# Mutating a nanobody against a STAS/SEC14 domain-containing protein

Target, a STAS/SEC14 domain-containing protein from Desulfobulbales: MDVRFDIDKEHKIITGVVSGALHRDVLLNMLAQLRIISSNNTGYNLLFDLRQTSLKSSQMHMYQVIDVLSSIVDLKEQLGDKIAHVAPDSEDRVEHALKIGALANIRGLNYEVFTDRDLAWKWLRE

Starting nanobody: QVQLQESGGGLVQAGGSLRLSCAASGSRDIIITMGWYRQAPGKEREFVAAITLGGSTKYADSVKGRFTISRDNAKNTVYLQMNSLKPEDTAVYYCAVGYSSGERFDYWGQGTQVTVSS

Predicted structure:
Amino acid sequence: MDVRFDIDKEHKIITGVVSGALHRDVLLNMLAQLRIISSNNTGYNLLFDLRQTSLKSSQMHMYQVIDVLSSIVDLKEQLGDKIAHVAPDSEDRVEHALKIGALANIRGLNYEVFTDRDLAWKWLRE
Amino acid sequence: QVQLQESGGGLVQAGGSLRLSCAASGSRDIIITMGWYRQAPGKEREFVAAITLGGSTKYADSVKGRFTISRDNAKNTVYLQMNSLKPEDTAVYYCAVGYSSGERFDYWGQGTQVTVSS
């Protein structure tokens, strides 16, 4: 399983842990699960933990990223105000994540990129 | 444990220039944001400039056009080139680093004094 969700009801945080190679099918699976989980747990902040993922540029085009972000915007009414993206610890993956964050912010999402999961968690609880 | 080593402060005449440097060591994770704050006597610490890993910059209005922030990612070092210095730039300048794309800084340096005489 490339995607696992954990729900923290005390702090109202939905955590998506993704592992393995990122490609379209993984993202579609993630979105399908997120739609169901966020409908059953409304107003929860999101943490995407991508630290255990790999990405080849040929496997994920920017238009696919935009489609994913548009799907998350469609869920905005049932989500909390904050989305944290915890990137793998490499410069190219962090730079890629920052581009995603900028695109998300343009689309009205309060989306921040982190390289430290504990700091992301702290931010989501503030 | 992140350690921040600041240098480049000092005394300078109005209209002069200084270049501050701050090297970060001991970081377990990639530092996303590096920046500078300053604090004058009797005043609150204020934002000066920040730069992300990807090169995006932000400046306080009071320093735009005079100060330039840059970083060397290979050395985990941030620089502040301060030109056209004014007496009101007199402050302790603090280096700061953060692990998020937001304006949040998790570790701070000890500060370096910049004094601008008229």

The site combined a target strand (E112, V113, F114), acidic loops (D89, D116, E126) and helices carrying V94, L98, L119 and W123. The nanobody reached it with all three CDRs. Numbering is sequential along each chain, without an antibody scheme.

All structures and binding effects here are model predictions, and experiments might disagree. Each mutant was compared with the parent, meaning the best nanobody up to that point.

## 1. Y99→L, S100→E, G102→N

Together, these CDR3 mutations were computed to be strongly unfavorable. In the parent, Y99 had paired its backbone with target T115, S100 had rested on target F114, and G102 had grazed target E112. The mutant could not be placed reliably, so no single mutation could be blamed.

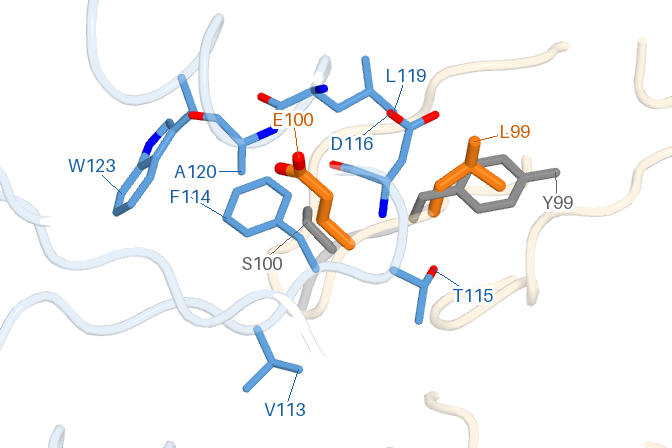
Y99→L and S100→E on the parent's pose near target F114, T115 and L119, with old side chains gray, new ones orange and target residues blue. Each close-up shows one of several predicted models, with close polar atoms joined by dashes; only those that persist from model to model count as bonds in the text.

## 2. G102→P

Proline here was computed to be unfavorable. It lost glycine's light touch on target E112, and neighboring S101 stopped packing against target V113. New hydrogen bonds to target E112 and T115 did not compensate. Proline's restricted backbone may have suited this loop poorly.

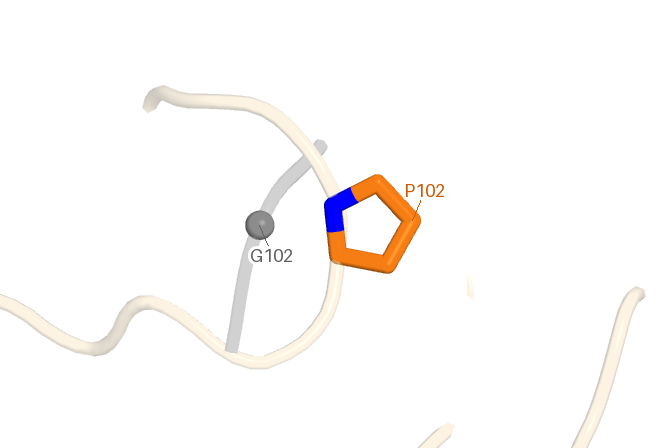
G102→P, with the old binder laid onto the new pose.

## 3. S100→G

Removing this side chain was computed to be favorable, and the mutant became the parent. Serine had packed against target F114, whereas glycine only brushed E112, V113 and F114. Binder Y99 gained a backbone hydrogen bond to target T115, suggesting that CDR3 settled better against the strand. In CDR1, I30 lost its hydrogen bond to target D89, while D29 was no longer near that like charge.

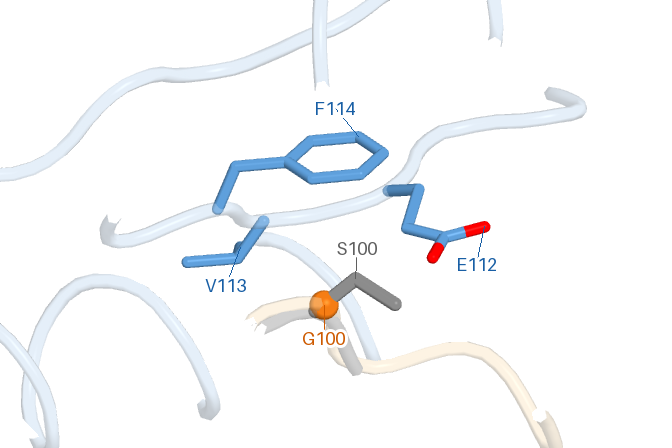
S100→G beside target E112, V113 and F114.

## 4. G102→R

The computed effect of arginine was unfavorable. In this parent, G102 had made a backbone hydrogen bond to target E112. Arginine instead packed on E112 and hydrogen-bonded to target N105 and N110, while binder Y99 lost its added bond to T115. The new contacts perhaps came at the expense of backbone fit.

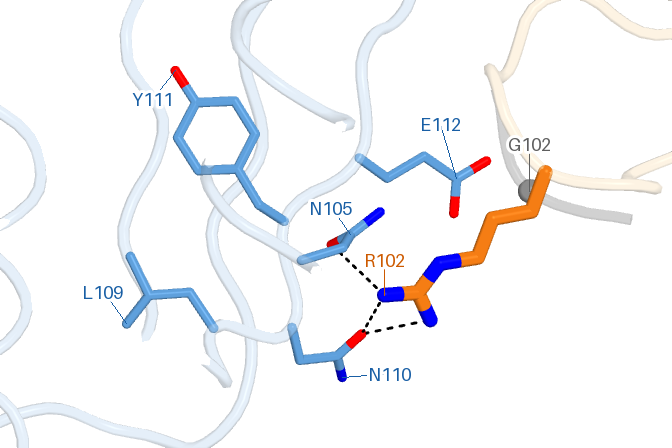
G102→R with target N105, N110 and E112.

## 5. D29→Y, Y99→V, R104→Y

This combination was computed to be highly unfavorable, and it had no dependable pose. It replaced D29 beside target D116, Y99 against target D116 and L119, and R104, which had formed a salt bridge with target E112. Their separate effects stayed unknown.

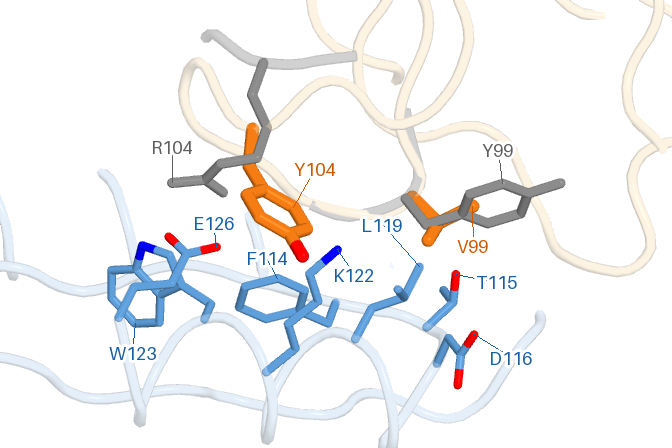
Y99→V and R104→Y near target T115, D116, L119 and W123.

## 6. D29→F

Phenylalanine in CDR1 was computed to be favorable and was carried forward. Aspartate had packed against target T115 and D116, placing one negative charge beside another. The ring kept that packing and extended it to target D89, and binder I30 regained its backbone hydrogen bond to D89. Relief of repulsion and broader packing probably both helped.

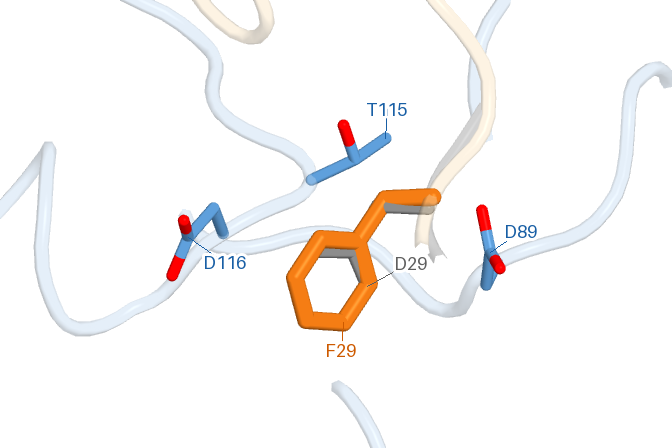
D29→F against target D89, T115 and D116.

## 7. F29→W, G100→E, D106→G

The three were computed to be very unfavorable together. They enlarged the ring lying on target D89, T115 and D116, put an acid beside target F114, and removed a side chain resting on target L119. Crowding at position 100 was a possible cause, but there was no reliable pose to check.

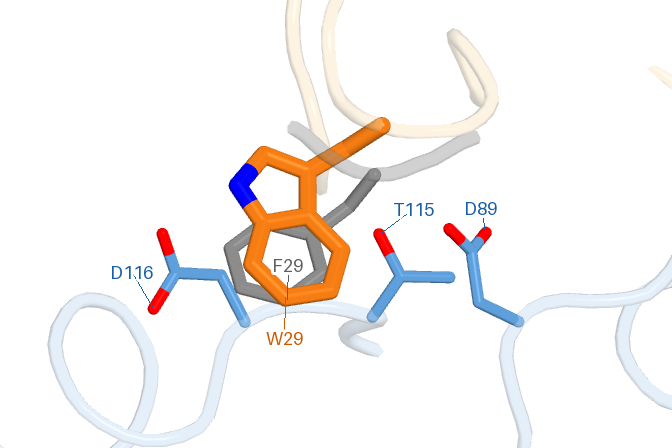
F29→W near target D89, T115 and D116.

## 8. I32→V, G54→Y, S101→V

A large unfavorable effect was computed for this mutant, whose placement was uncertain. Binder I32 had covered target V94, L98 and the V113–T115 stretch, G54 had skimmed E95 and L98, and S101 had hydrogen-bonded to the V113 backbone. The mutations shortened the first, bulked up the second and removed the third's hydroxyl. Any of these could have mattered.

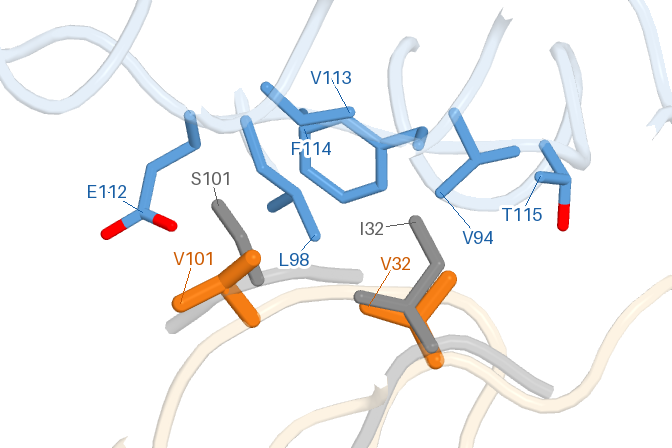
I32→V and S101→V near target V94, L98 and V113.

## 9. G98→S, G102→R, R104→D

This set was computed to be favorable and gave the next parent. Binder S98 made a faint new contact with target L119, which Y99 no longer packed against. R102 lay on target E112 and W123, the residues R104 had engaged, while D104 gave up the salt bridge and sat near the like-charged target E126.

Arginine at 102 had been unfavorable alone in an earlier parent, so it may have needed R104 to vacate that surface. No mutant isolated the source of the gain.

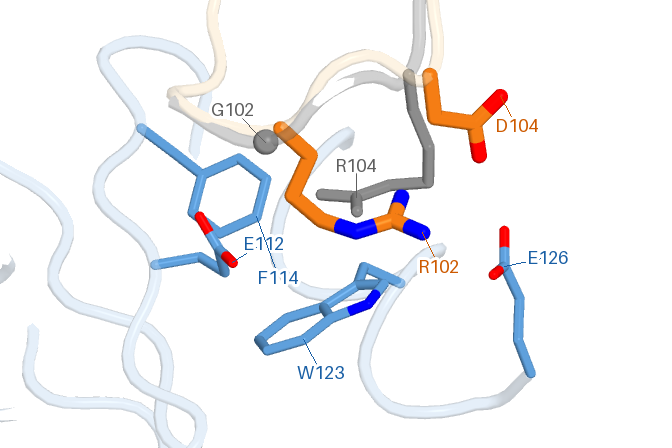
G102→R and R104→D near target E112, W123 and E126.

## 10. R28→W, G100→D, S101→R

The outcome was computed to be sharply unfavorable, with no trustworthy pose. Binder R28 had only grazed target D89, but G100 lay along the target strand and S101 hydrogen-bonded to E112 and V113. Larger, charged side chains may have disrupted that pairing.

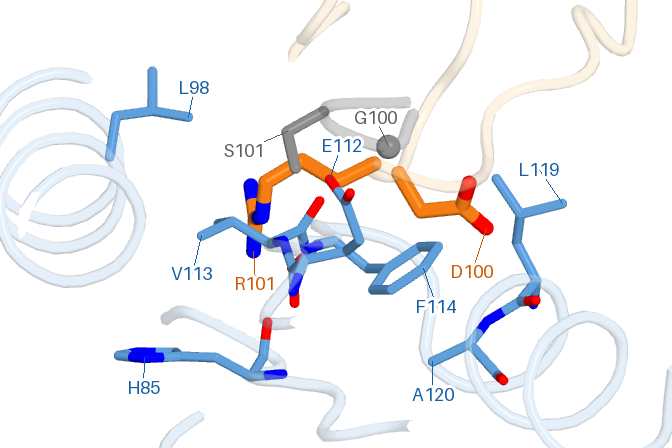
G100→D and S101→R on the parent's pose near target E112, V113 and F114.

## 11. I32→L, G100→L, R102→W

These hydrophobic substitutions were computed to be strongly unfavorable, and the binding mode was unresolved. They reshaped the side chain on target V94 and L98, added bulk beside F114, and removed the arginine lying on E112 and W123. Hydrophobicity apparently could not substitute for fit.

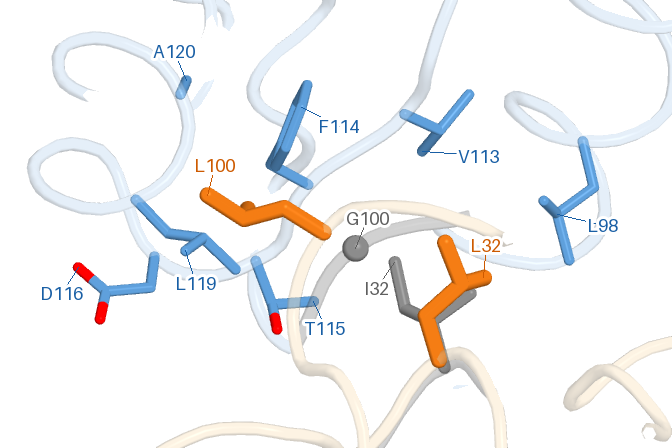
I32→L and G100→L on the parent's pose near target L98, F114 and L119.

## 12. D106→N

Asparagine was computed to be about neutral, so the parent was kept. Aspartate had packed on target L119 and, in this parent, formed a salt bridge with target K122. The amide lost the bridge and only brushed L119, suggesting that these contacts contributed little.

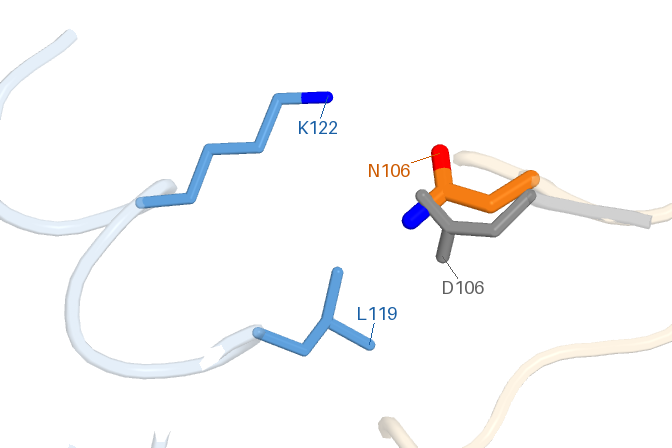
D106→N beside target L119 and K122.

## 13. Y99→E

Glutamate was computed to be highly unfavorable. The backbone hydrogen bonds to target T115 survived, but tyrosine's packing on target D116 gave way to a like-charge encounter. Binder R102 gained packing on target F114 and a salt bridge to E126, without rescuing the mutant. Both repulsion and loss of the ring could have contributed.

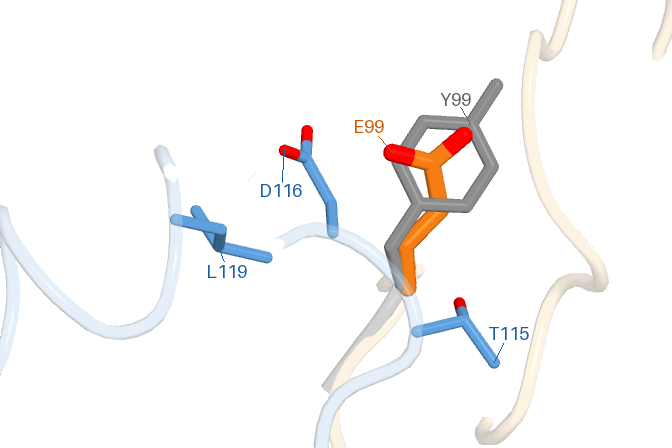
Y99→E near target T115, D116 and L119.

## 14. I32→L, Y99→D, D104→L

This mutant was computed to be very unfavorable and lacked a credible pose. It removed the acid near target E126, but altered the packing on target V94 and L98 and put an acid where Y99 had met target D116. That last change resembled mutant 13, though it was not isolated here.

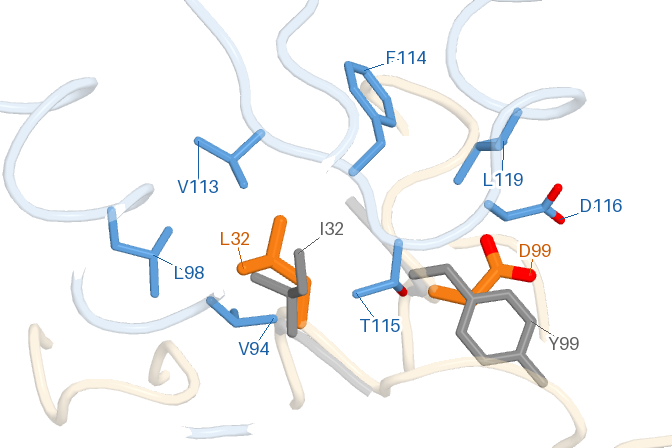
I32→L and Y99→D on the parent's pose near target V94, L98 and D116.

## 15. I32→E

On its own, this mutation was computed to be severely unfavorable. Isoleucine had packed against target V94, L98, V113, F114 and T115, and with glutamate no reliable pose remained. A carboxylate would likely be costly to bury on such a largely nonpolar patch.

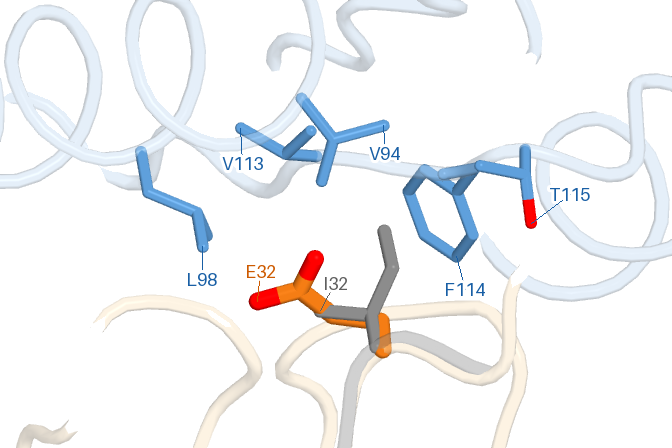
I32→E on the parent's pose among target V94, L98, V113 and F114.

## 16. Y99→L

Leucine was computed to be strongly unfavorable. It kept tyrosine's backbone hydrogen bonds to target T115 and still packed on target D116, so the contacts did not explain the drop. Since an uncharged replacement also fared badly, tyrosine's shape or its support of the loop may have mattered.

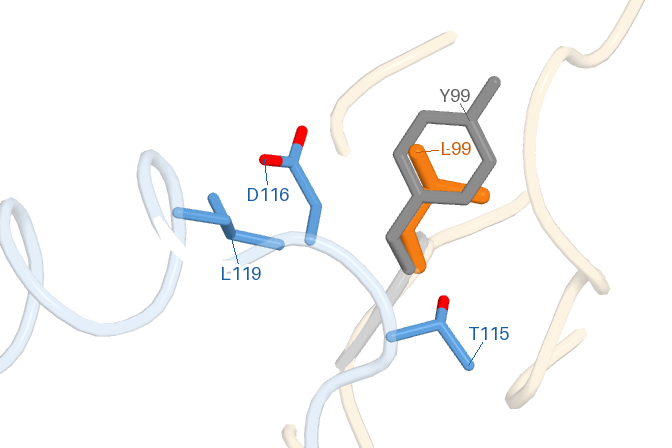
Y99→L near target T115, D116 and L119.

## 17. L53→I, Y99→E, G100→L

The computed result was again very unfavorable, with no dependable placement. Binder L53 had rested on target E91, V94 and E95, and G100 had skimmed V113, F114 and L119. Y99→E had already been damaging alone, so little could be concluded about the other two.

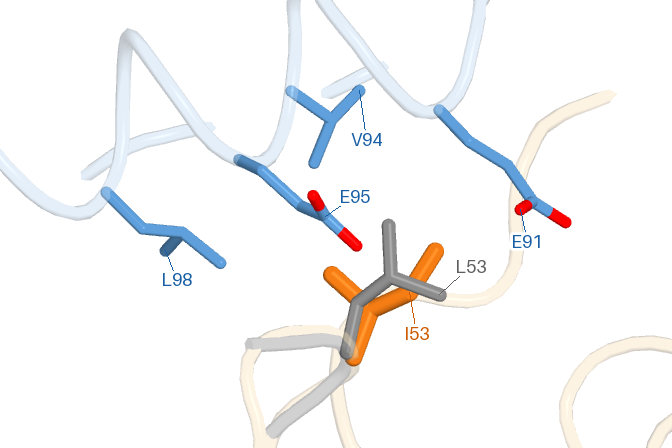
L53→I on the parent's pose near target E91, V94 and E95.

## 18. T52→R, Y99→L, D104→E

These mutations were computed to be heavily unfavorable. Binder position 52 still only grazed target L98, and position 104 remained an acid near target E126. L99 kept the T115 bonds and packed on target D116 and L119, while R102 gained a salt bridge to E126. As in mutant 16, losing tyrosine was the likely cost.

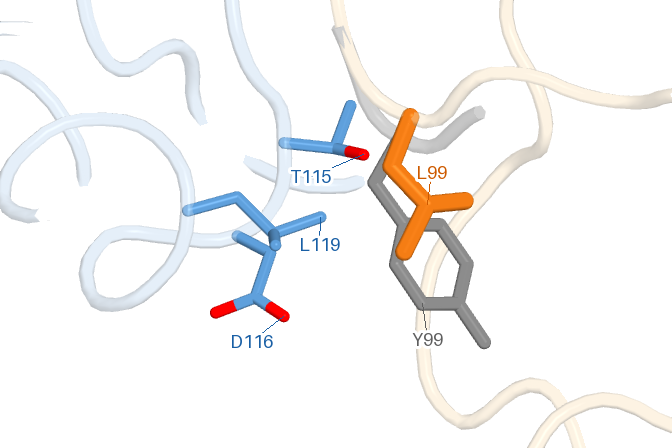
Y99→L beside target T115, D116 and L119.

## The final design and what the target wants

The best design was mutant 9, carrying D29→F, G98→S, S100→G, G102→R and R104→D. It was computed to be far more favorable than the start, with a confidently predicted interface.

Final nanobody: QVQLQESGGGLVQAGGSLRLSCAASGSRFIIITMGWYRQAPGKEREFVAAITLGGSTKYADSVKGRFTISRDNAKNTVYLQMNSLKPEDTAVYYCAVSYGSREDFDYWGQGTQVTVSS

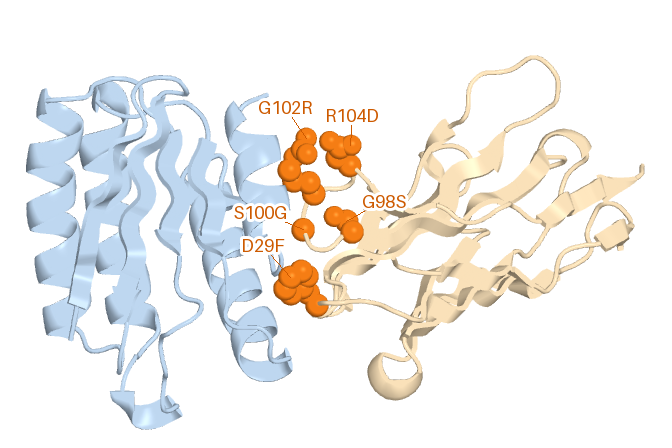
The final complex, with the target pale blue, the binder pale orange and the mutated side chains as orange spheres.

The predictions favored a CDR3 that paired its backbone with target V113 and T115, using tyrosine at 99, glycine at 100 and a hydrogen-bonding serine at 101, although that serine was never changed alone. Arginine at 102, lying across target E112 and W123, was favored only alongside G98→S and R104→D. The salt bridge from binder D106 appeared dispensable.

In CDR1, they favored phenylalanine at 29 over an acid beside target D116, and a nonpolar isoleucine at 32 on the V94/L98 patch. Binder I30 and L53 completed the interface around target D89–E95, but were not tested individually.

The predictions argued against acids at 29, 32 and 99, leucine at 99 and proline at 102. Larger side chains at 100 were also suspect, though they were only tried in combinations.